The target was NADH dehydrogenase [ubiquinone] 1 alpha subcomplex assembly factor 3.

Target sequence: MLQPDSPNTMFIEGYTSRGFTISGDLVVGPCAILPRTILQWNVGSYRDISNESLSLFRLLEPQIEILVLGTGDRVERLHPAVLKQMRECGIAVEVQDTPNACATFNFLTSEKRLAAAGLIPPRGTYTGM

Starting minibinder: GALAYARRRFEDVVLLHEVDQDGLTYSIYLAIDPDSKIEIIVIVVESKEGKMPMYSVPAKNGNMRLYVHPLPDGKERFRMKPLTEEERANQ

Structure prediction before any mutation:
């Protein structure tokens, strides 16, 4: 379904406990996937997801529609205030375990949605793409 | 602060741009990753409570530059754009 042949489309090819393979690039550790680039992201635990660590996603031009967060091995509950702040900026947030977040991000990209992702590598129970 | 934090993690840190917006301070640096020796762009976001999350990207991987896009109300947006040919020649 997903088509990595678009020059502006990010596609997550796989993941390990050490990081991600995205559109042919190896990214070590947690990462932030923007529509046109990939950043390393010093967020190693869902507990580090905060107003501050999500702030860059709110300031992008063009504005993203949806942010997918992969919290690692399991889906984790984030503080409601953090989610509220993203919603107030008009950004939908999907919080999932990282394997599901990768699939969701790839799907949104295949649907031509302007999406970004913040991904924390799964620690020890992963099934890569 | 942000400069001291960046200098503890990276070499040859140079401030490129700083923005105060919505209670946060965004500091953008050019630096050298000490392990790989690759030039990187580092973004540190500092809150008044002292939290300093960080983003980084190789400066020459994709030849990207953080562009500050000013809005009429004085706020700024960020866009990642390829370096121009002139900027690449000076790298």
């Amino acid at each position: 379904m997903l088509q990595p042949d678009s020059p502006n489309t990010m596609f997550i090819e796989g993941y390990t406990s050490r990081g991600f393979t995205i559109s042919g690039d190896l990214v070590v550790g947690p990462c932030a996937i923007l529509p046109r680039t990939i950043l390393q992201w010093n967020v190693g635990s869902y507990r580090d997801i905060s107003n501050e660590s999500l702030s860059l996603f709110r300031l992008l031009e063009p504005q993203i529609e949806i942010l997918v967060l992969g919290t690692g091995d399991r889906v984790e509950r984030l503080h409601p205030a953090v989610l509220k702040q993203m919603r107030e900026c008009g950004i939908a947030v999907e919080v999932q375990d990282t394997p599901n977040a990768c699939a969701t991000f790839n799907f949104l990209t295949s649907e031509k949605r302007l999406a970004a992702a913040g991904l924390i590598p799964p620690r020890g129970t992963y099934t890569g793409m | 602060g942000a400069l001291a934090y960046a200098r503890r993690r990276f070499e040859d840190v140079v401030l490129l741009h700083e923005v105060d917006q919505d209670g946060l301070t965004y500091s953008i640096y050019l630096a050298i990753d000490p392990d790989s020796k690759i030039e990187i762009i580092v973004i540190v976001v500092e809150s008044k409570e002292g939290k300093m999350p960080m983003y980084s990207v190789p400066a020459k991987n994709g030849n990207m530059r953080l562009y500050v896009h000013p809005l009429p109300d004085g706020k700024e947006r960020f866009r990642m754009k390829p370096l121009t040919e002139e900027e690449r020649a000076n790298q």

All structures and binding outcomes here were predicted by a model, and none was measured.

Given Pro53Tyr/Met54Leu/Arg77Lys, the first mutant was expected to fall short of its parent, the starting binder. Pro53 had rested against target Glu52 and Ser53, Met54 had paired backbones with target Asn42, and Arg77 had hydrogen-bonded to the backbone of target Leu60. The mutant could not be placed reliably. Losing proline's rigidity or arginine's reach may have mattered, but the mutations were not separated.

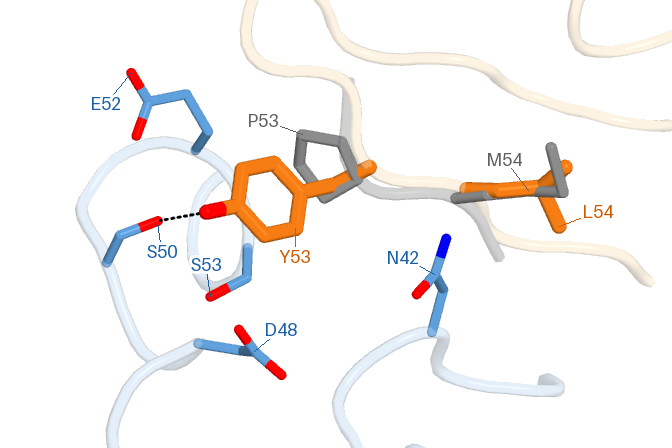
Pro53Tyr/Met54Leu near target Asn42, Glu52 and Ser53, with old side chains gray, new ones orange and target residues blue. Only one of the repeated predictions is pictured each time, with dashes for its possible hydrogen bonds; a bond that most other predictions lack is treated as absent in the text.

Lys51Tyr was expected to leave binding about as it was. Both side chains lay against target Glu52 from a binder loop, which suggested that a positive charge added little there. The parent was kept.

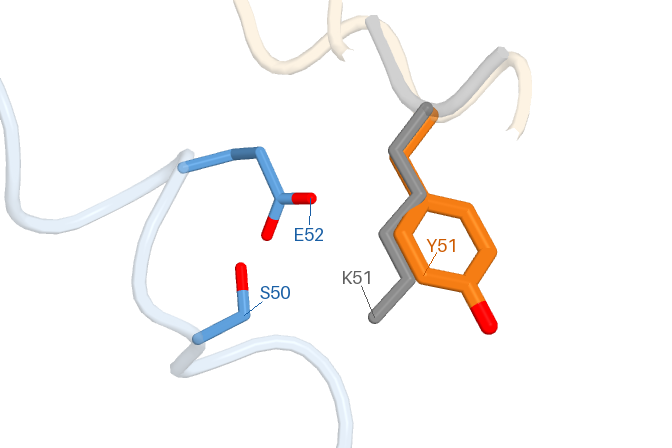
Lys51Tyr beside target Ser50 and Glu52.

With Tyr5Lys/Met54Glu/Tyr55Leu, the predicted interaction suffered badly, and no dependable pose emerged. Tyr5 and Met54 had both hydrogen-bonded to target Asn42. Tyr55 had nestled among target Ala32, Leu39, Trp41 and Leu56 while bonding to the backbone of target Ser53. Leucine lacks both the ring and the hydroxyl for that job, making it a plausible but unproven culprit.

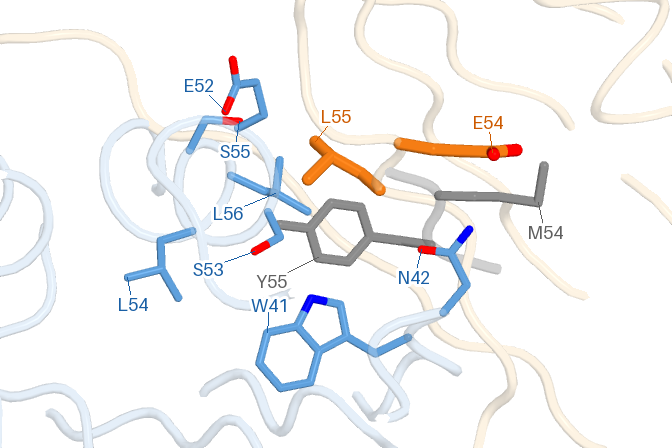
Tyr55Leu and Met54Glu laid onto the parent's pose, near target Trp41, Asn42, Ser53 and Leu56.

Under Gly62Ala, interaction with the target was predicted to be strongly favoured, and this mutant became the parent. Neither residue at this loop position kept a steady target contact. Elsewhere, binder Ile43 gained contact with target Leu56, and binder Asn63 with target Arg36. On the binder's sixth strand, Arg77 lost contacts, and backbone pairing with target Leu59 and Glu61 passed from Phe78 to Met80. Alanine allows fewer backbone conformations than glycine, so it may have acted indirectly by settling the binder's shape.

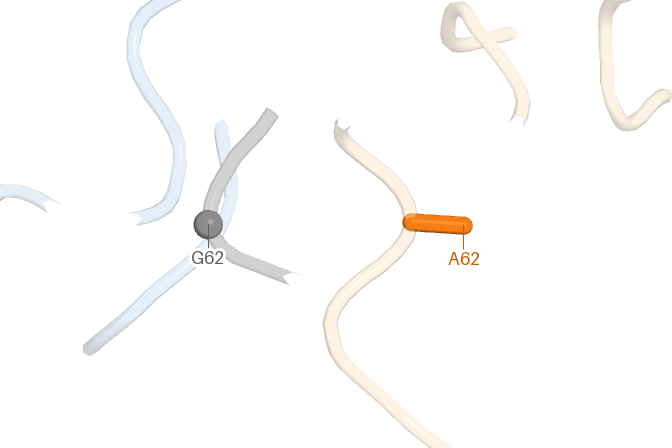
Gly62Ala, with the old binder laid onto the new pose and no target residue close enough to draw.

Leu24Thr/Ser47Lys/Tyr67Lys was tried next, and modelled binding dropped sharply. Leu24 and Ser47 had both leaned on target Glu52, the serine adding a hydrogen bond, while Tyr67 had only grazed target Glu61. Lysines near glutamates look attractive, yet the mutant had no trustworthy pose. Crowding or disturbed packing of the binder's sheet could have outweighed the attraction.

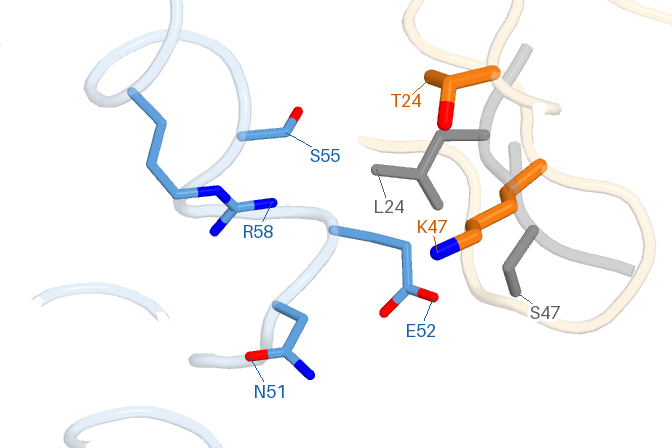
Ser47Lys and Leu24Thr near target Glu52, Ser55 and Arg58.

In the Tyr26Phe/Ser56Met/Met80Gln mutant, predicted recognition of the target was much poorer. Phe26 still touched target Ser55 and Leu59, but the pose shifted. Position 56 traded its hydrogen bonds with target Gln40 for contact with target Leu39, Trp41 and Leu56. Position 80 gave up target Leu56 and its backbone pairing, moving to target Leu34 and Arg36. Two stretches of backbone pairing were thus disturbed, and either could have been costly.

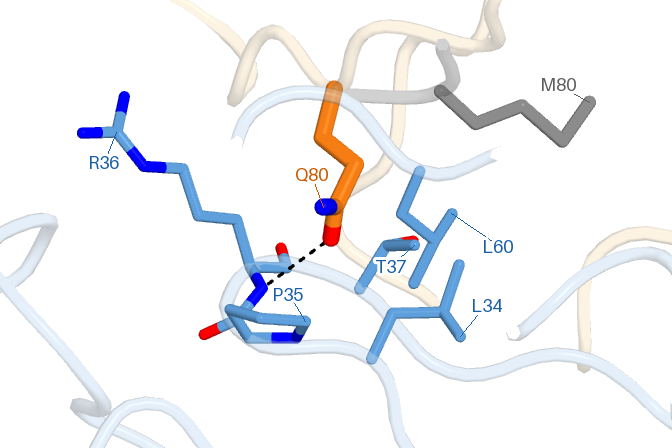
Met80Gln near target Leu34 and Arg36, with the old binder laid onto the new pose.

Given Met80Asn alone, the mutant was expected to fall far short of the parent. Methionine had lain against target Leu56 and paired with the backbone of target Leu59 and Glu61, whereas asparagine merely touched target Arg36. Neighbouring binder Arg79 lost its bonds to the target backbone too. Both polar replacements at position 80 had left the site, suggesting that a hydrophobic side chain held this strand in place.

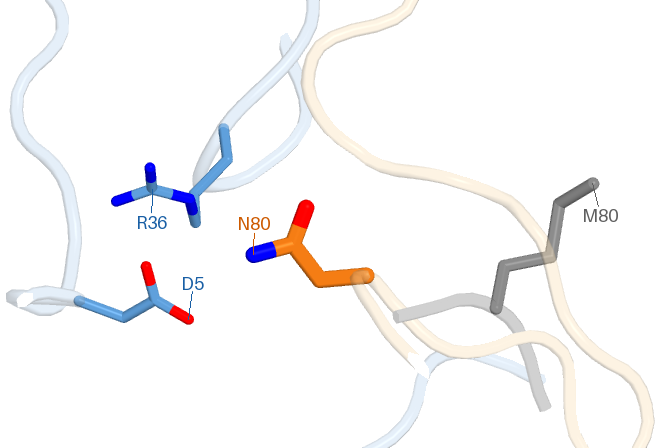
Met80Asn near target Asp5 and Arg36, with the old binder laid onto the new pose.

Asn61Leu was expected to weaken binding greatly. The asparagine had only brushed target Thr37, and leucine made no lasting contact, so direct contacts explained little. However, binder Asn63 lost its hold on target Arg36. Asparagine often supports turns that suit leucine poorly, so the loop's shape may have changed.

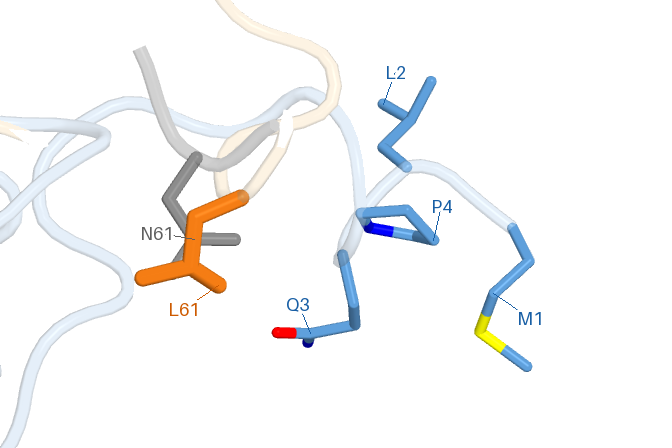
Asn61Leu with target Met1, Leu2, Gln3 and Pro4.

With Pro82Ile, the modelled interaction benefited, and the mutation was carried forward. Proline had touched target Arg36. Isoleucine kept that contact, reached target Pro35 and formed a backbone hydrogen bond with target Glu61. Proline has no amide hydrogen to donate, so a strand-friendly replacement probably extended the pairing. That apparently outweighed the hydrogen bonds lost by binder Ser56 and Arg79.

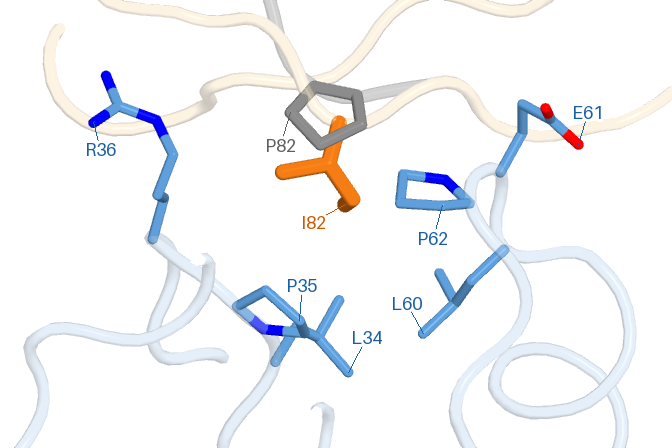
Pro82Ile among target Pro35, Arg36, Glu61 and Pro62.

Under Tyr5Lys, predicted binding was essentially unaffected, and the parent stayed. On the binder's first helix, a hydrogen bond to target Asn42 gave way to a glancing contact. The bond therefore looked dispensable, which pointed to the other two mutations in Tyr5Lys/Met54Glu/Tyr55Leu, although that mutant had a different parent.

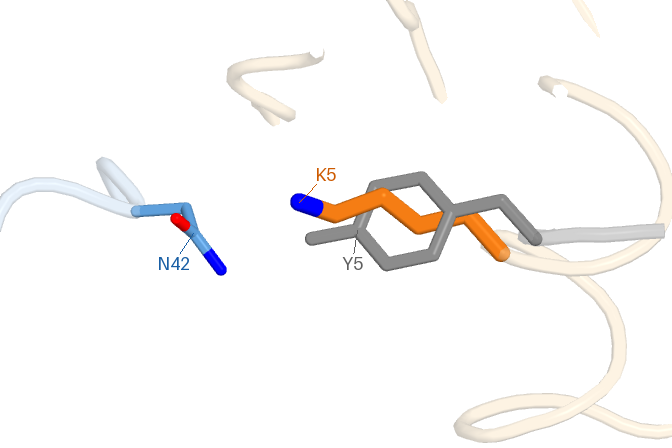
Tyr5Lys beside target Asn42.

Lys81Arg was tried, and binding held about steady, per the model. Lysine had scarcely reached target Glu61, while arginine formed a salt bridge with it. Such pairs often gain little when they compete with water, which may have applied here. Lys81 was retained.

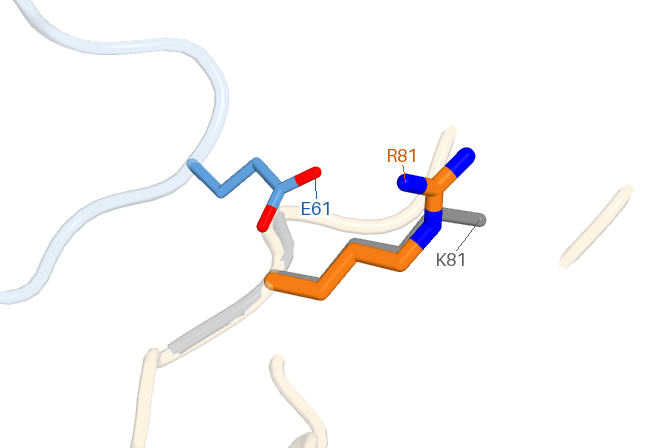
Lys81Arg beside target Glu61.

In the Leu83Asp mutant, computed recognition was far poorer. Both residues hydrogen-bonded to target Arg36 through their backbone, and aspartate gained no salt bridge. Although some contacts appeared elsewhere, binder Asn63, Arg79 and Met80 lost contacts with target Thr37, Leu60 and Leu59, respectively. Putting a charge in place of leucine may have unsettled the adjoining strand.

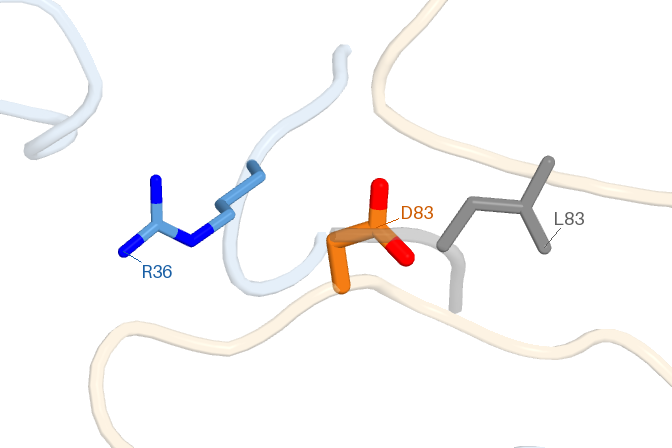
Leu83Asp beside target Arg36.

Given Ile40Trp, the mutant was expected to surpass the parent, and it took over that role. Isoleucine, on the binder's third strand, had made no steady target contact, but the larger tryptophan reached target Gln40. Binder Tyr55, Val57 and Ile82 also gained contacts, so the benefit could have come from the ring itself or from a small adjustment across the interface.

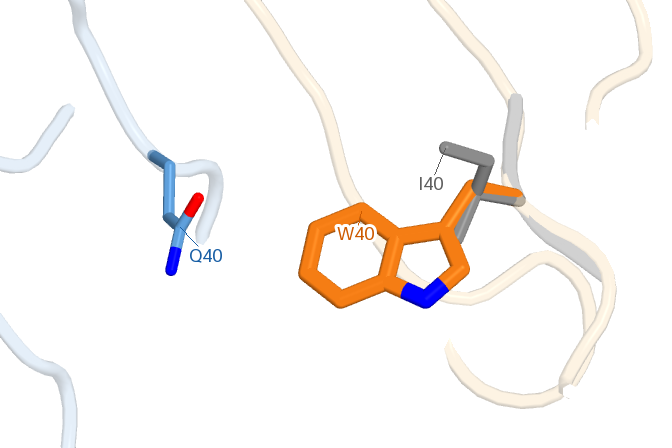
Ile40Trp beside target Gln40.

Tyr67Val/Phe78Tyr/Arg88Lys was expected to improve binding, and all three mutations were kept. Positions 67 and 78 still only skimmed target Glu61 and Leu59, respectively, and position 88 lost a faint contact with target Arg36. Elsewhere, binder Arg9 and His69 gained hydrogen bonds to target Gln40 and Glu61. Binder Arg79 exchanged a salt bridge with target Glu61 for a bond to the backbone of target Leu59. The effect seemed indirect, and no single mutation could be credited.

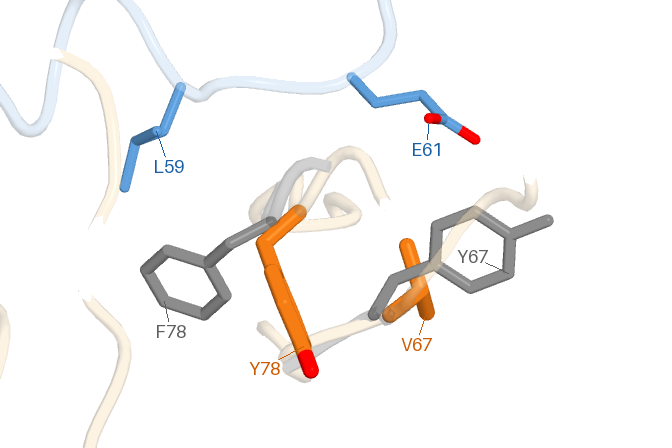
Tyr67Val/Phe78Tyr near target Leu59 and Glu61.

With Met54Ile, the predicted interaction was about the same, so Met54 stayed. Both residues bonded to target Asn42 through their backbone, which probably explained why another strand-compatible side chain was tolerated.

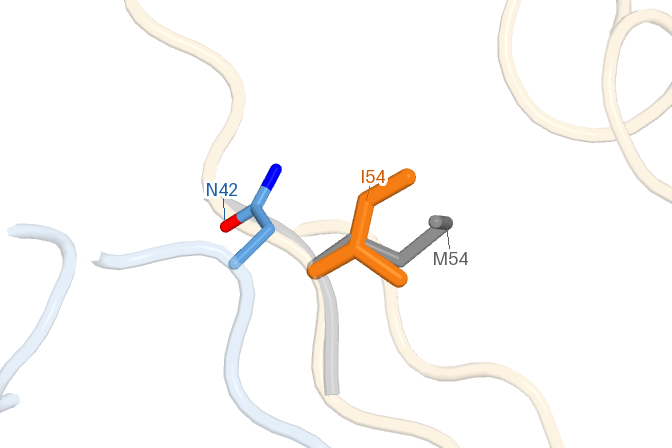
Met54Ile beside target Asn42.

Under Trp40Leu, modelled binding was largely unaffected, and the parent was retained. Target Gln40 lost both its contact with position 40 and its hydrogen bond from binder Arg9, so neither appeared essential. Tryptophan's earlier advantage over isoleucine may have reflected packing within the binder that leucine could also supply, though the parent had changed in between.

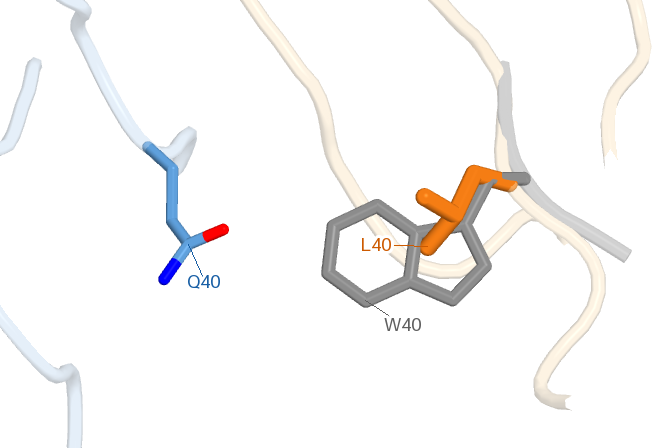
Trp40Leu beside target Gln40.

The best design overall carried Ile40Trp/Gly62Ala/Tyr67Val/Phe78Tyr/Pro82Ile/Arg88Lys. It had a confidently modelled interface and was predicted to bind far better than the starting binder.

Its sequence: GALAYARRRFEDVVLLHEVDQDGLTYSIYLAIDPDSKIEWIVIVVESKEGKMPMYSVPAKNANMRLVVHPLPDGKERYRMKILTEEEKANQ

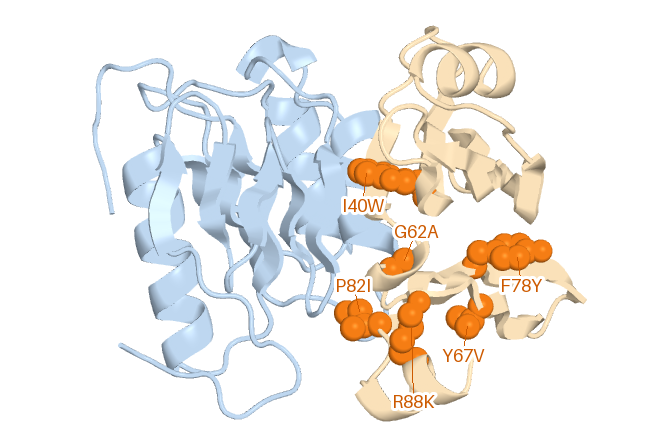
The whole final complex, with the target pale blue, the binder pale orange and side chains that differ from the start as orange spheres.

For this target, the predictions favoured two stretches of backbone pairing, each supported by hydrophobic side chains. In one, binder positions 54 and 56 paired with target Asn42 and Gln40, while Tyr55 occupied the patch around target Leu39, Trp41 and Leu56. Methionine or isoleucine served at 54. Tyr55 and Ser56 looked worth keeping, though neither was changed alone. In the other stretch, hydrophobic Met80 sat against the target's leucines, and isoleucine at 82 offered a free backbone amide for pairing with target Glu61. Around these, the model preferred asparagine at 61, alanine at 62 and leucine at 83, with tryptophan or leucine at 40.

The predictions argued against polar amides at binder position 80, proline at 82, aspartate at 83, leucine at 61 and glycine at 62. Positions 5, 51 and 81 tolerated the swaps tried, and an added salt bridge at 81 brought no clear predicted gain.